# Minibinder design against a FadR/GntR family regulator

The target is a FadR/GntR family transcriptional regulator from Canibacter zhoujuaniae.

Target sequence: MISSRKLDLGSRFNATARAIEEYILQHQLKPGDALPSESELCKALGVSRSSAREALRQLEALEIVSIKQGRGAVVGEMSLRPLVRTLLMRSSAAPDSAEALLQVVLLREVLELGMAEEVVAKLAGTRNEELHATVSEMQSHANQGRSFLEKDIEFHTKLSACLDNSVLEQMQIAMWTVHQESIVLNSTPTPSDLMDTVNAHAAMLRAAESGDLEGYRTAVRAHFHPLKAVLRTVIEEARG

Starting binder: MKKLEGDSYWDAIRFQFKALYLIRNKKLSSEEKKKFIRKAYKLYKKLRKKNPNITAEEVIKKALSEL

Here is the predicted structure of the unmutated complex.
């Protein structure tokens, strides 16, 4: 648990908001479960209606609650969308948005390399038909000059599913989303634009299923290399 | 060695971030920056067909002078 002293969480968690969070925990409420009405929260917590409303809006911004028109408040999905929004804001405010994106791409690579040993150990000697189908779809799309961005994140999350770690999965999706939202120009890829990426995915899967840890790590690095190279070139050009 | 398509997907990304850097101090909204980048890239692709030596920076600066 991160200490509140290192990351000051006090400004986000006023007393009323904390009480609502404790209610969710004490009643073991899940995403989608109803919360008491504002009136019931006011009575239960001894707070004004305006205080309860402000706390609910604060929690809604964090996706801890979701406010449905005509249905009141429910427990939210607790997704990493607030983190993504913050990272995109930091990128937009940065003097060099290419450097900001490079930092996200480097984090993506760290995550994929950090899980490599366990992924390879768990997949060695297996054949995952669903992953092979995903790679085949990427190949088909690349041959037609069609984007496979959704298949990219689908591949990475399916590959790491063997770790049974939903926080890791959400981080992969969050960083991929920051990457995708940072790209403004929707150029139609050519087959040659895409084939290196398809080959890297196929190599990751093949290495994992054959128990080849160093081959897997090499394929991860090849997967991220083209974007890292482009961003580094742009950053160097800006400094000159 | 890998085949590079200098005026396709990776070139678009390079152009975008060079443009974002060159306009970083302009008083433009996020949507106005996106509109500018899309317009400038379209112009860049068009002009490169006539003059393969034209640079992204030249086109971005030209598009800026027309704002």
């Amino acid at each position: 648990m991160i200490s509140s002293r290192k990351l000051d969480l006090g400004s986000r968690f006023n007393a009323t908001a904390r009480a609502i969070e404790e209610y969710i925990l004490q009643h073991q409420l899940k995403p989608g479960d109803a919360l008491p009405s504002e009136s019931e929260l006011c009575k239960a917590l001894g707070v004004s209606r305006s205080s309860a409303r402000e706390a609910l809006r604060q929690l809604e911004a964090l996706e801890i609650v979701s406010i449905k028109q005509g249905r009141g408040a429910v427990v939210g999905e607790m997704s990493l969308r607030p983190l993504v929004r913050t990272l995109l804001m930091r990128s937009s405010a940065a003097p060099d948005s290419a450097e900001a994106l490079l930092q996200v791409v480097l984090l993506r690579e760290v995550l994929e390399l950090g899980m490599a040993e366990e992924v390879v150990a768990k997949l060695a000697g297996t054949r995952n038909e669903e992953l092979h189908a995903t790679v085949s779809e990427m190949q088909s799309h690349a041959n037609q000059g069609r984007s496979f961005l959704e298949k990219d994140i689908e591949f990475h999350t399916k590959l790491s599913a063997c770790l049974d770690n939903s926080v890791l999965e959400q981080m992969q999706i969050a960083m991929w989303t920051v990457h995708q939202e940072s790209i403004v120009l929707n150029s139609t890829p050519t087959p040659s634009d895409l084939m290196d990426t398809v080959n890297a995915h196929a190599a990751m899967l093949r290495a994992a299923e054959s128990g080849d840890l160093e081959g897997y790590r090499t394929a991860v690095r090849a997967h991220f290399h083209p974007l890292k190279a482009v961003l580094r070139t742009v950053i160097e050009e800006a400094r000159g | 060695m890998k085949k590079l398509e200098g005026d396709s997907y990776w070139d678009a990304i390079r152009f975008q971030f060079k443009a974002l850097y060159l306009i970083r101090n302009k008083k433009l909204s996020s949507e106005e920056k996106k509109k500018f980048i899309r317009k400038a890239y379209k112009l860049y692709k068009k002009l490169r067909k006539k003059n393969p030596n034209i640079t992204a920076e030249e086109v971005i600066k030209k598009a800026l002078s027309e704002l």

All structures and binding outcomes here are computer predictions, not measurements.

## Step 1: S8->G

With S8->G in a binder loop, computed binding stays about level. Serine only grazes target S187 and D193, as does glycine, so the hydroxyl appears to add little. The starting design remains the parent.

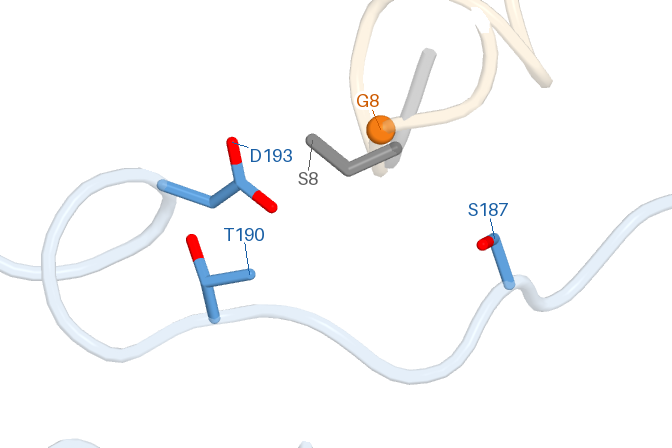
S8->G near target S187, T190 and D193, with the old side chain in gray, the new one in orange and target residues in blue. Each close-up shows one of several predicted models, with close polar atoms joined by dashes; the text goes by what most predictions agree on, which may be fewer bonds.

## Step 2: S8->G + W10->L + R14->Y

S8->G + W10->L + R14->Y comes out ahead in the prediction. In binder helix 1, leucine keeps the tryptophan's contacts with target P226 and V230 but gives up L227. R14 formed a salt bridge with target E237; tyrosine hydrogen-bonds to that glutamate and lies against both it and V234. Binder L4, F15 and L20 also gain contacts.

Since S8->G alone is neutral, the helix changes probably matter more, though this step cannot separate them. All three carry forward in the new parent.

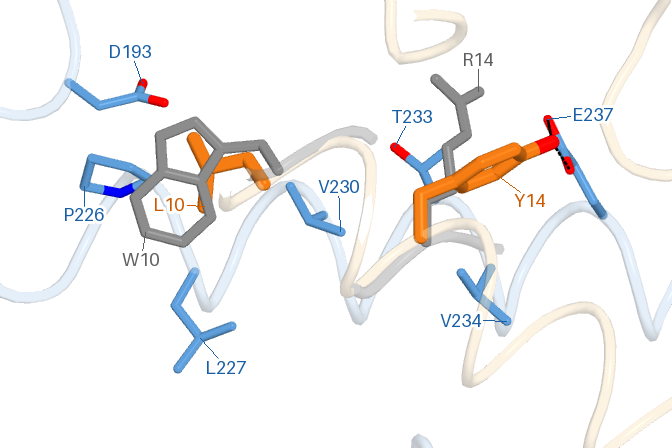
W10->L and R14->Y with target P226, L227, V230, V234 and E237.

## Step 3: G8->Y + L10->M + Q16->F

Predicted affinity decreases sharply with G8->Y + L10->M + Q16->F, and the binder has no reliable placement. In the parent, binder Q16 hydrogen-bonds to the backbone of target S182, V184 and L185, which phenylalanine's side chain cannot do. That is a plausible cause, as is the added bulk at position 8. The parent stays.

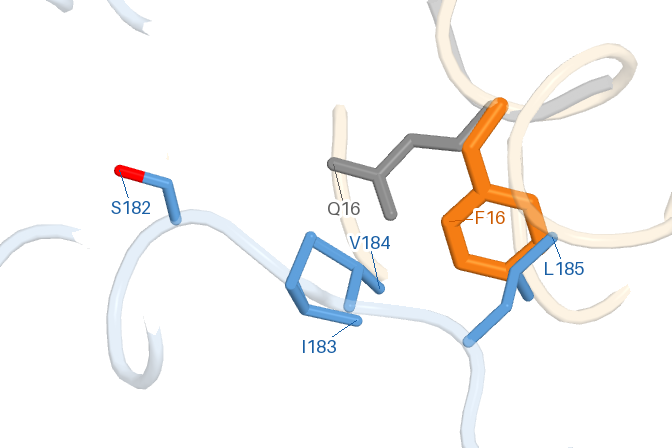
Q16->F overlaid on the parent's pose, beside target S182, I183, V184 and L185.

## Step 4: F15->Y + F17->L + Y41->Q

F15->Y + F17->L + Y41->Q falls far behind in the prediction and is dropped. Binder positions 15 and 41 still touch target L185. The clearest difference is at position 17, where phenylalanine reaches target S97, A98, L101, L231 and V234, while leucine misses L101 and L231. An underfilled hydrophobic pocket may explain the loss, but the other changes could contribute.

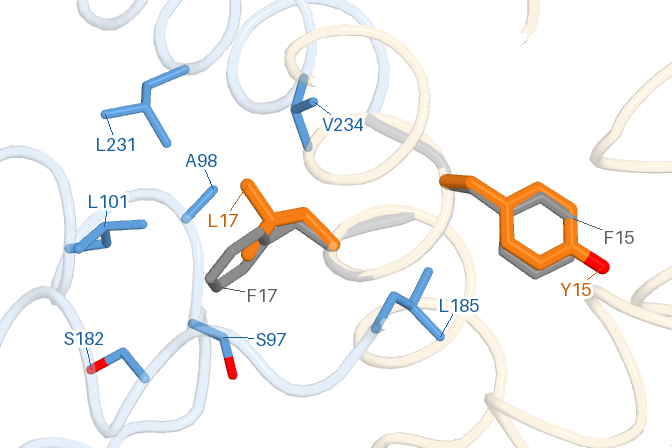
F17->L and F15->Y with target A98, L101, L185, L231 and V234.

## Step 5: G8->D + Y9->T + Y21->F

Computed binding goes down steeply for G8->D + Y9->T + Y21->F, leaving no trustworthy pose. Aspartate would put a negative charge near target D193. Threonine removes the ring resting on target P189, and phenylalanine lacks the hydroxyl that binder Y21 can offer to the backbone of target A238. Any of these could hurt, and none is kept.

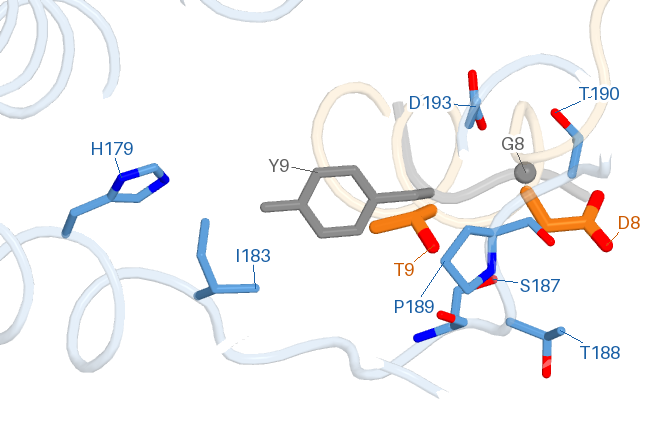
Y9->T and G8->D superimposed on the parent's pose, near target S187, P189, T190 and D193.

## Step 6: R24->Y

R24->Y brings a large decrease in predicted affinity, and the complex becomes uncertain. This binder loop residue only brushes target P95 in the parent, so its contacts do not explain the result. The parent keeps arginine.

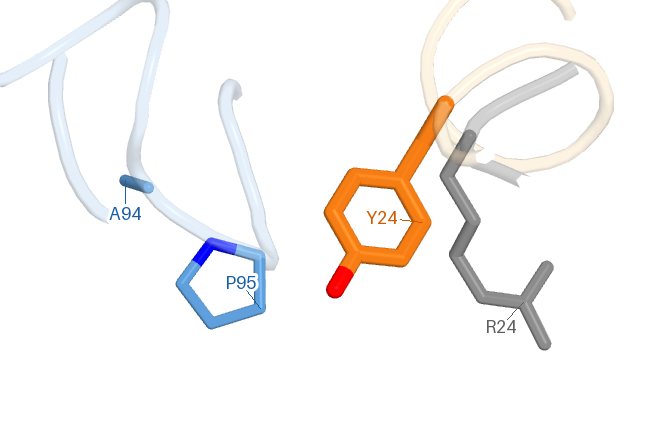
R24->Y laid over the parent's pose, next to target A94 and P95.

## Step 7: I13->Q

I13->Q comes out far behind, with no dependable predicted pose. Binder I13 sits in helix 1 against target I183 and L227. A polar amide among these hydrocarbon side chains would probably shed water without finding hydrogen-bond partners in return. Isoleucine stays.

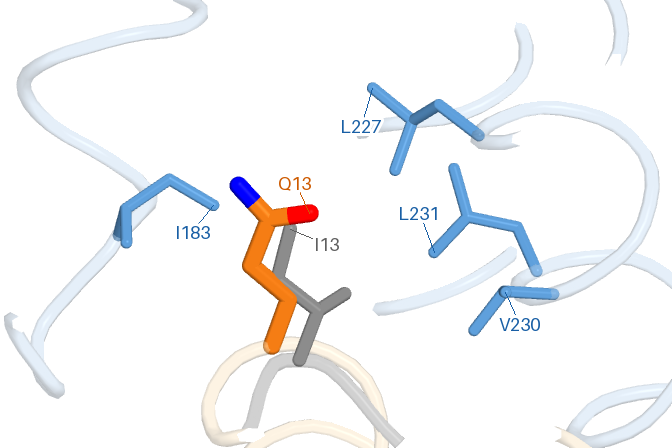
I13->Q placed on the parent's pose, among target I183, L227, V230 and L231.

## Step 8: I13->V

I13->V leaves predicted affinity essentially unchanged. The shorter side chain keeps target L227 and trades I183 for V230. Together with the glutamine result, this suggests that the site needs hydrophobic character but allows some latitude in size. With no gain, the parent retains I13.

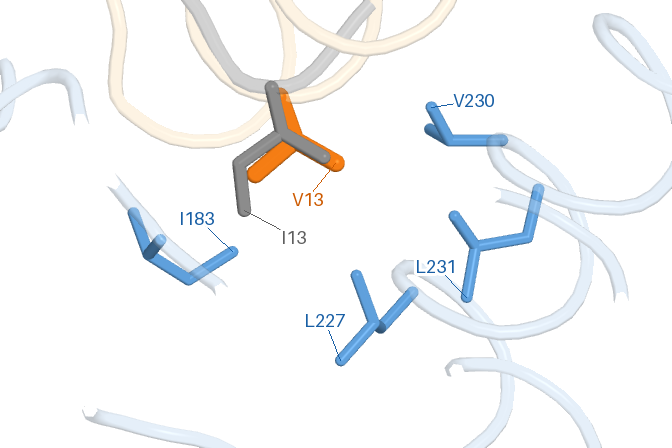
I13->V with target I183, L227, V230 and L231.

## Step 9: L4->M + Y9->H + Q16->I

For L4->M + Y9->H + Q16->I, computed binding goes down heavily and no pose is convincing. The changes disturb the binder loop's contact with target V230 and T233, the ring against target P189, and the glutamine bonded to the target backbone. Isoleucine cannot replace that amide's hydrogen bonds, although its share of the loss is unknown. The parent is unchanged.

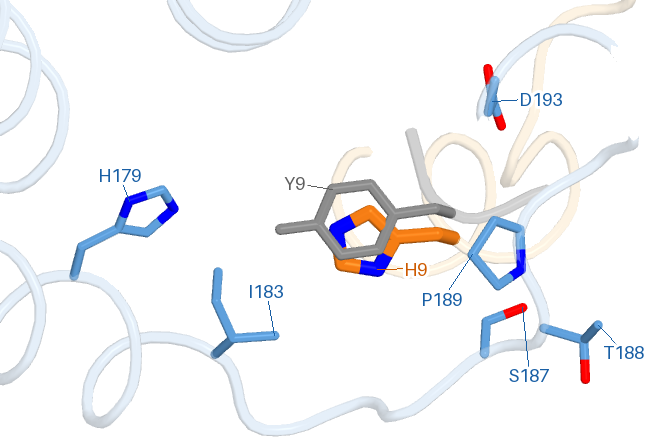
Y9->H overlaid on the parent's pose, near target H179, I183, P189 and D193.

## Step 10: L4->Y

Predicted affinity increases with L4->Y. Leucine in this binder loop rests against target V230 and T233; tyrosine keeps both contacts and adds a hydrogen bond to the V230 backbone. Binder Y14 also gains contact with V230, while L10 loses it. A ring that covers the target helix and carries a polar tip seems to suit this spot. The variant becomes the parent.

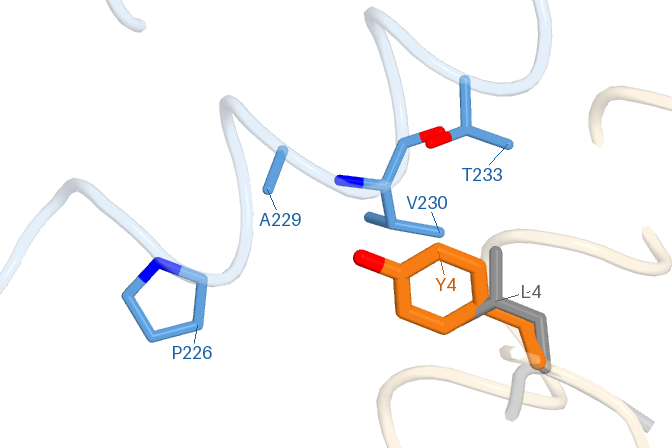
L4->Y beside target P226, A229, V230 and T233.

## Step 11: I13->W + Q16->A + F17->W

The prediction puts I13->W + Q16->A + F17->W far behind and cannot place the binder with confidence. Binder I13 and F17 already fit against a hydrophobic surface that includes target L227, V230 and L231, and the tryptophans may overcrowd it. Alanine also removes the side-chain hydrogen bonds of binder Q16. The whole set is discarded.

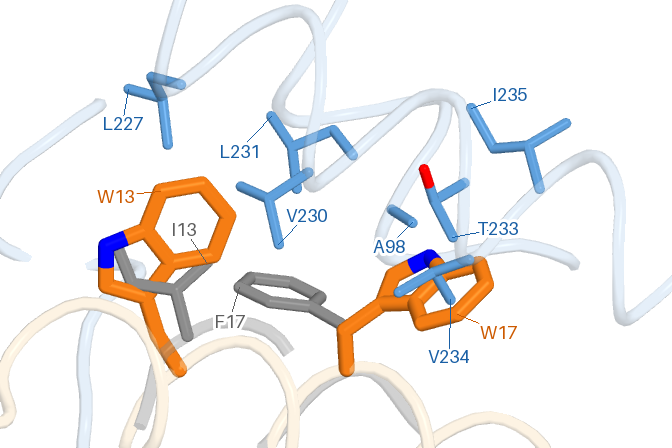
F17->W and I13->W superimposed on the parent's pose, with target A98, L227, V230, L231 and V234.

## Step 12: Y14->R

Restoring the original residue with Y14->R sends computed binding sharply down. Arginine regains the salt bridge to target E237 and still touches V230 and V234. However, binder Y4 loses its packing against target V230 and T233, and binder F17 loses V234. New contacts from binder Y9 and L10 evidently do not compensate. Tyrosine may help seat the neighboring aromatic side chains, a role that seems to outweigh the charge pair in this parent. Y14 stays.

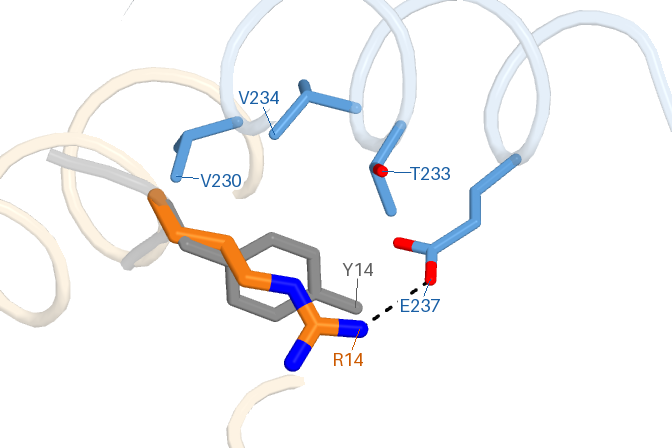
Y14->R with target V230, T233, V234 and E237.

## Step 13: G8->H

G8->H causes a large drop in predicted affinity. Where glycine hardly met the target, histidine lies against T190 and makes a backbone hydrogen bond to S187. But binder Y9 loses its backbone hydrogen bond to target D193, and binder D7 comes close to that same negative charge. The larger residue probably rearranges the loop at a cost exceeding its new contacts. Glycine is retained.

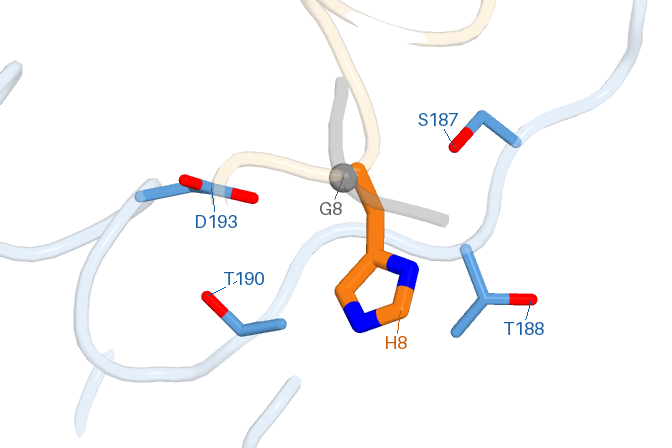
G8->H near target S187, T188, T190 and D193.

## Step 14: Y4->M + Y21->L + R38->N

With Y4->M + Y21->L + R38->N, the design finishes far behind in the prediction and its pose shifts. Methionine makes no stable target contact, forfeiting the tyrosine's hold on V230 and T233. Leucine still touches target A238 but loses the hydrogen bond to its backbone. In binder helix 2, N38 gains hydrogen bonds to the backbone of target V184 and N186, apparently too little to offset the losses. The parent stands.

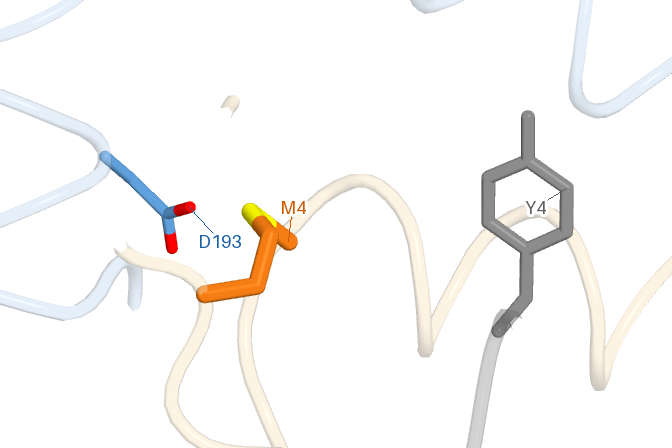
Y4->M with the old binder overlaid on the new pose and target D193 drawn.

## Step 15: I13->E + F17->M + Y21->K

Predicted affinity decreases greatly for I13->E + F17->M + Y21->K, and the binding mode is unresolved. Glutamate would bring a charge against target I183, L227 and V230, in line with the poor showing of glutamine there. Methionine removes the ring next to target L101 and L231, and lysine replaces the tyrosine bonded to target A238. The individual costs cannot be separated, and none of the changes carries forward.

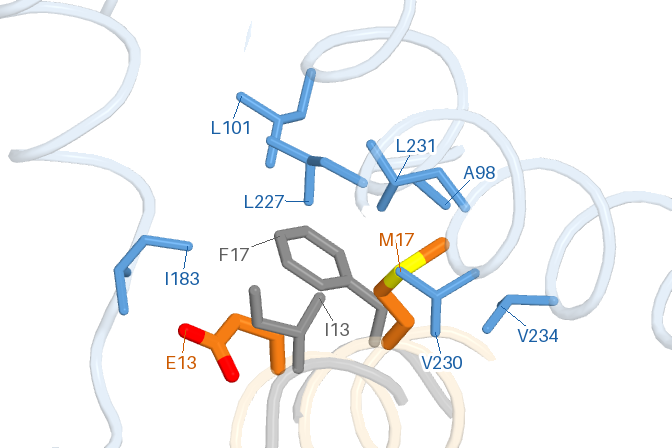
F17->M and I13->E laid over the parent's pose, among target L101, I183, L227, V230 and L231.

## Step 16: D7->Q + A12->L + Q16->R

Computed binding goes far down with D7->Q + A12->L + Q16->R, again without a reliable pose. Binder D7 only skims target S187 and T188, whereas A12 and Q16 both lie against target L185. Leucine may crowd that contact, and the longer arginine may be unable to reproduce glutamine's hydrogen bonds to the target backbone. The parent is kept.

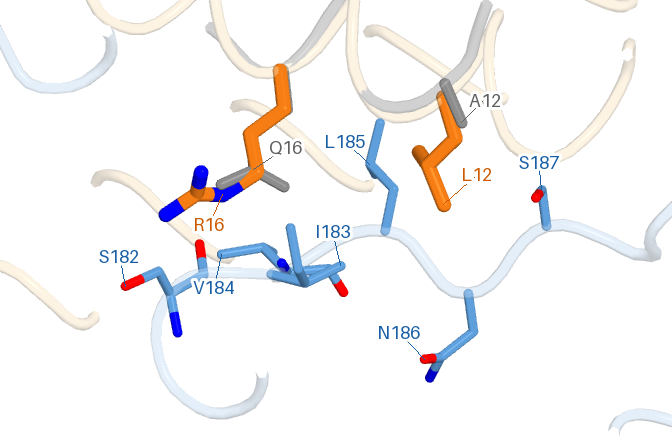
Q16->R and A12->L placed on the parent's pose, along target S182 to S187.

## Final design

The best design comes from step 10 and carries L4->Y + S8->G + W10->L + R14->Y. It comes out far ahead of the start in the prediction, with a confidently modelled interface.

Final binder: MKKYEGDGYLDAIYFQFKALYLIRNKKLSSEEKKKFIRKAYKLYKKLRKKNPNITAEEVIKKALSEL

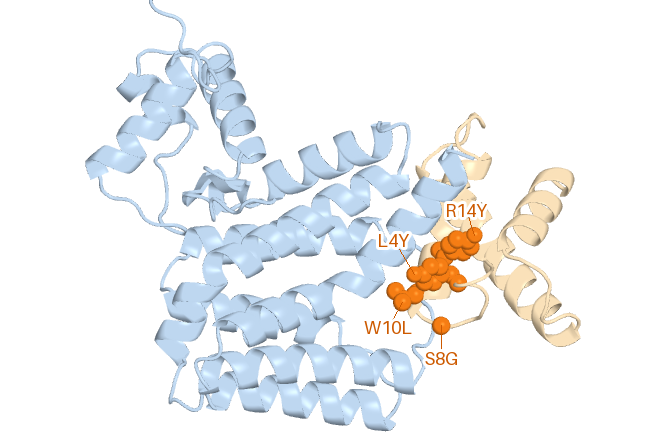
The final complex, with the target in pale blue, the binder in pale orange and side chains that differ from the start as orange spheres.

## What the target wants

The predictions favor a hydrophobic center on binder helix 1. Position 13 takes isoleucine or valine against target L227 and V230, while F17 reaches target A98, L101, L231 and V234. Tyrosines at binder positions 4 and 14 combine packing along the target helix with hydrogen bonds to the V230 backbone and E237, respectively. Nearby, binder K18 pairs with target E237 and binder Y21 bonds to the target's A238 backbone.

At the target's S182 to L185 stretch, the modelled interface relies on hydrogen bonds from binder Q16, with A12, F15 and helix 2 resting against target V184 or L185. Every replacement of binder Q16, F17 or Y21 fares badly, though always alongside other changes.

The predictions also favor a small residue at binder position 8, which appears to preserve the backbone bond from binder Y9 to target D193. They argue against polar or charged side chains at position 13, bulk at 8, arginine at 14 and, for reasons the contacts leave unclear, tyrosine at 24.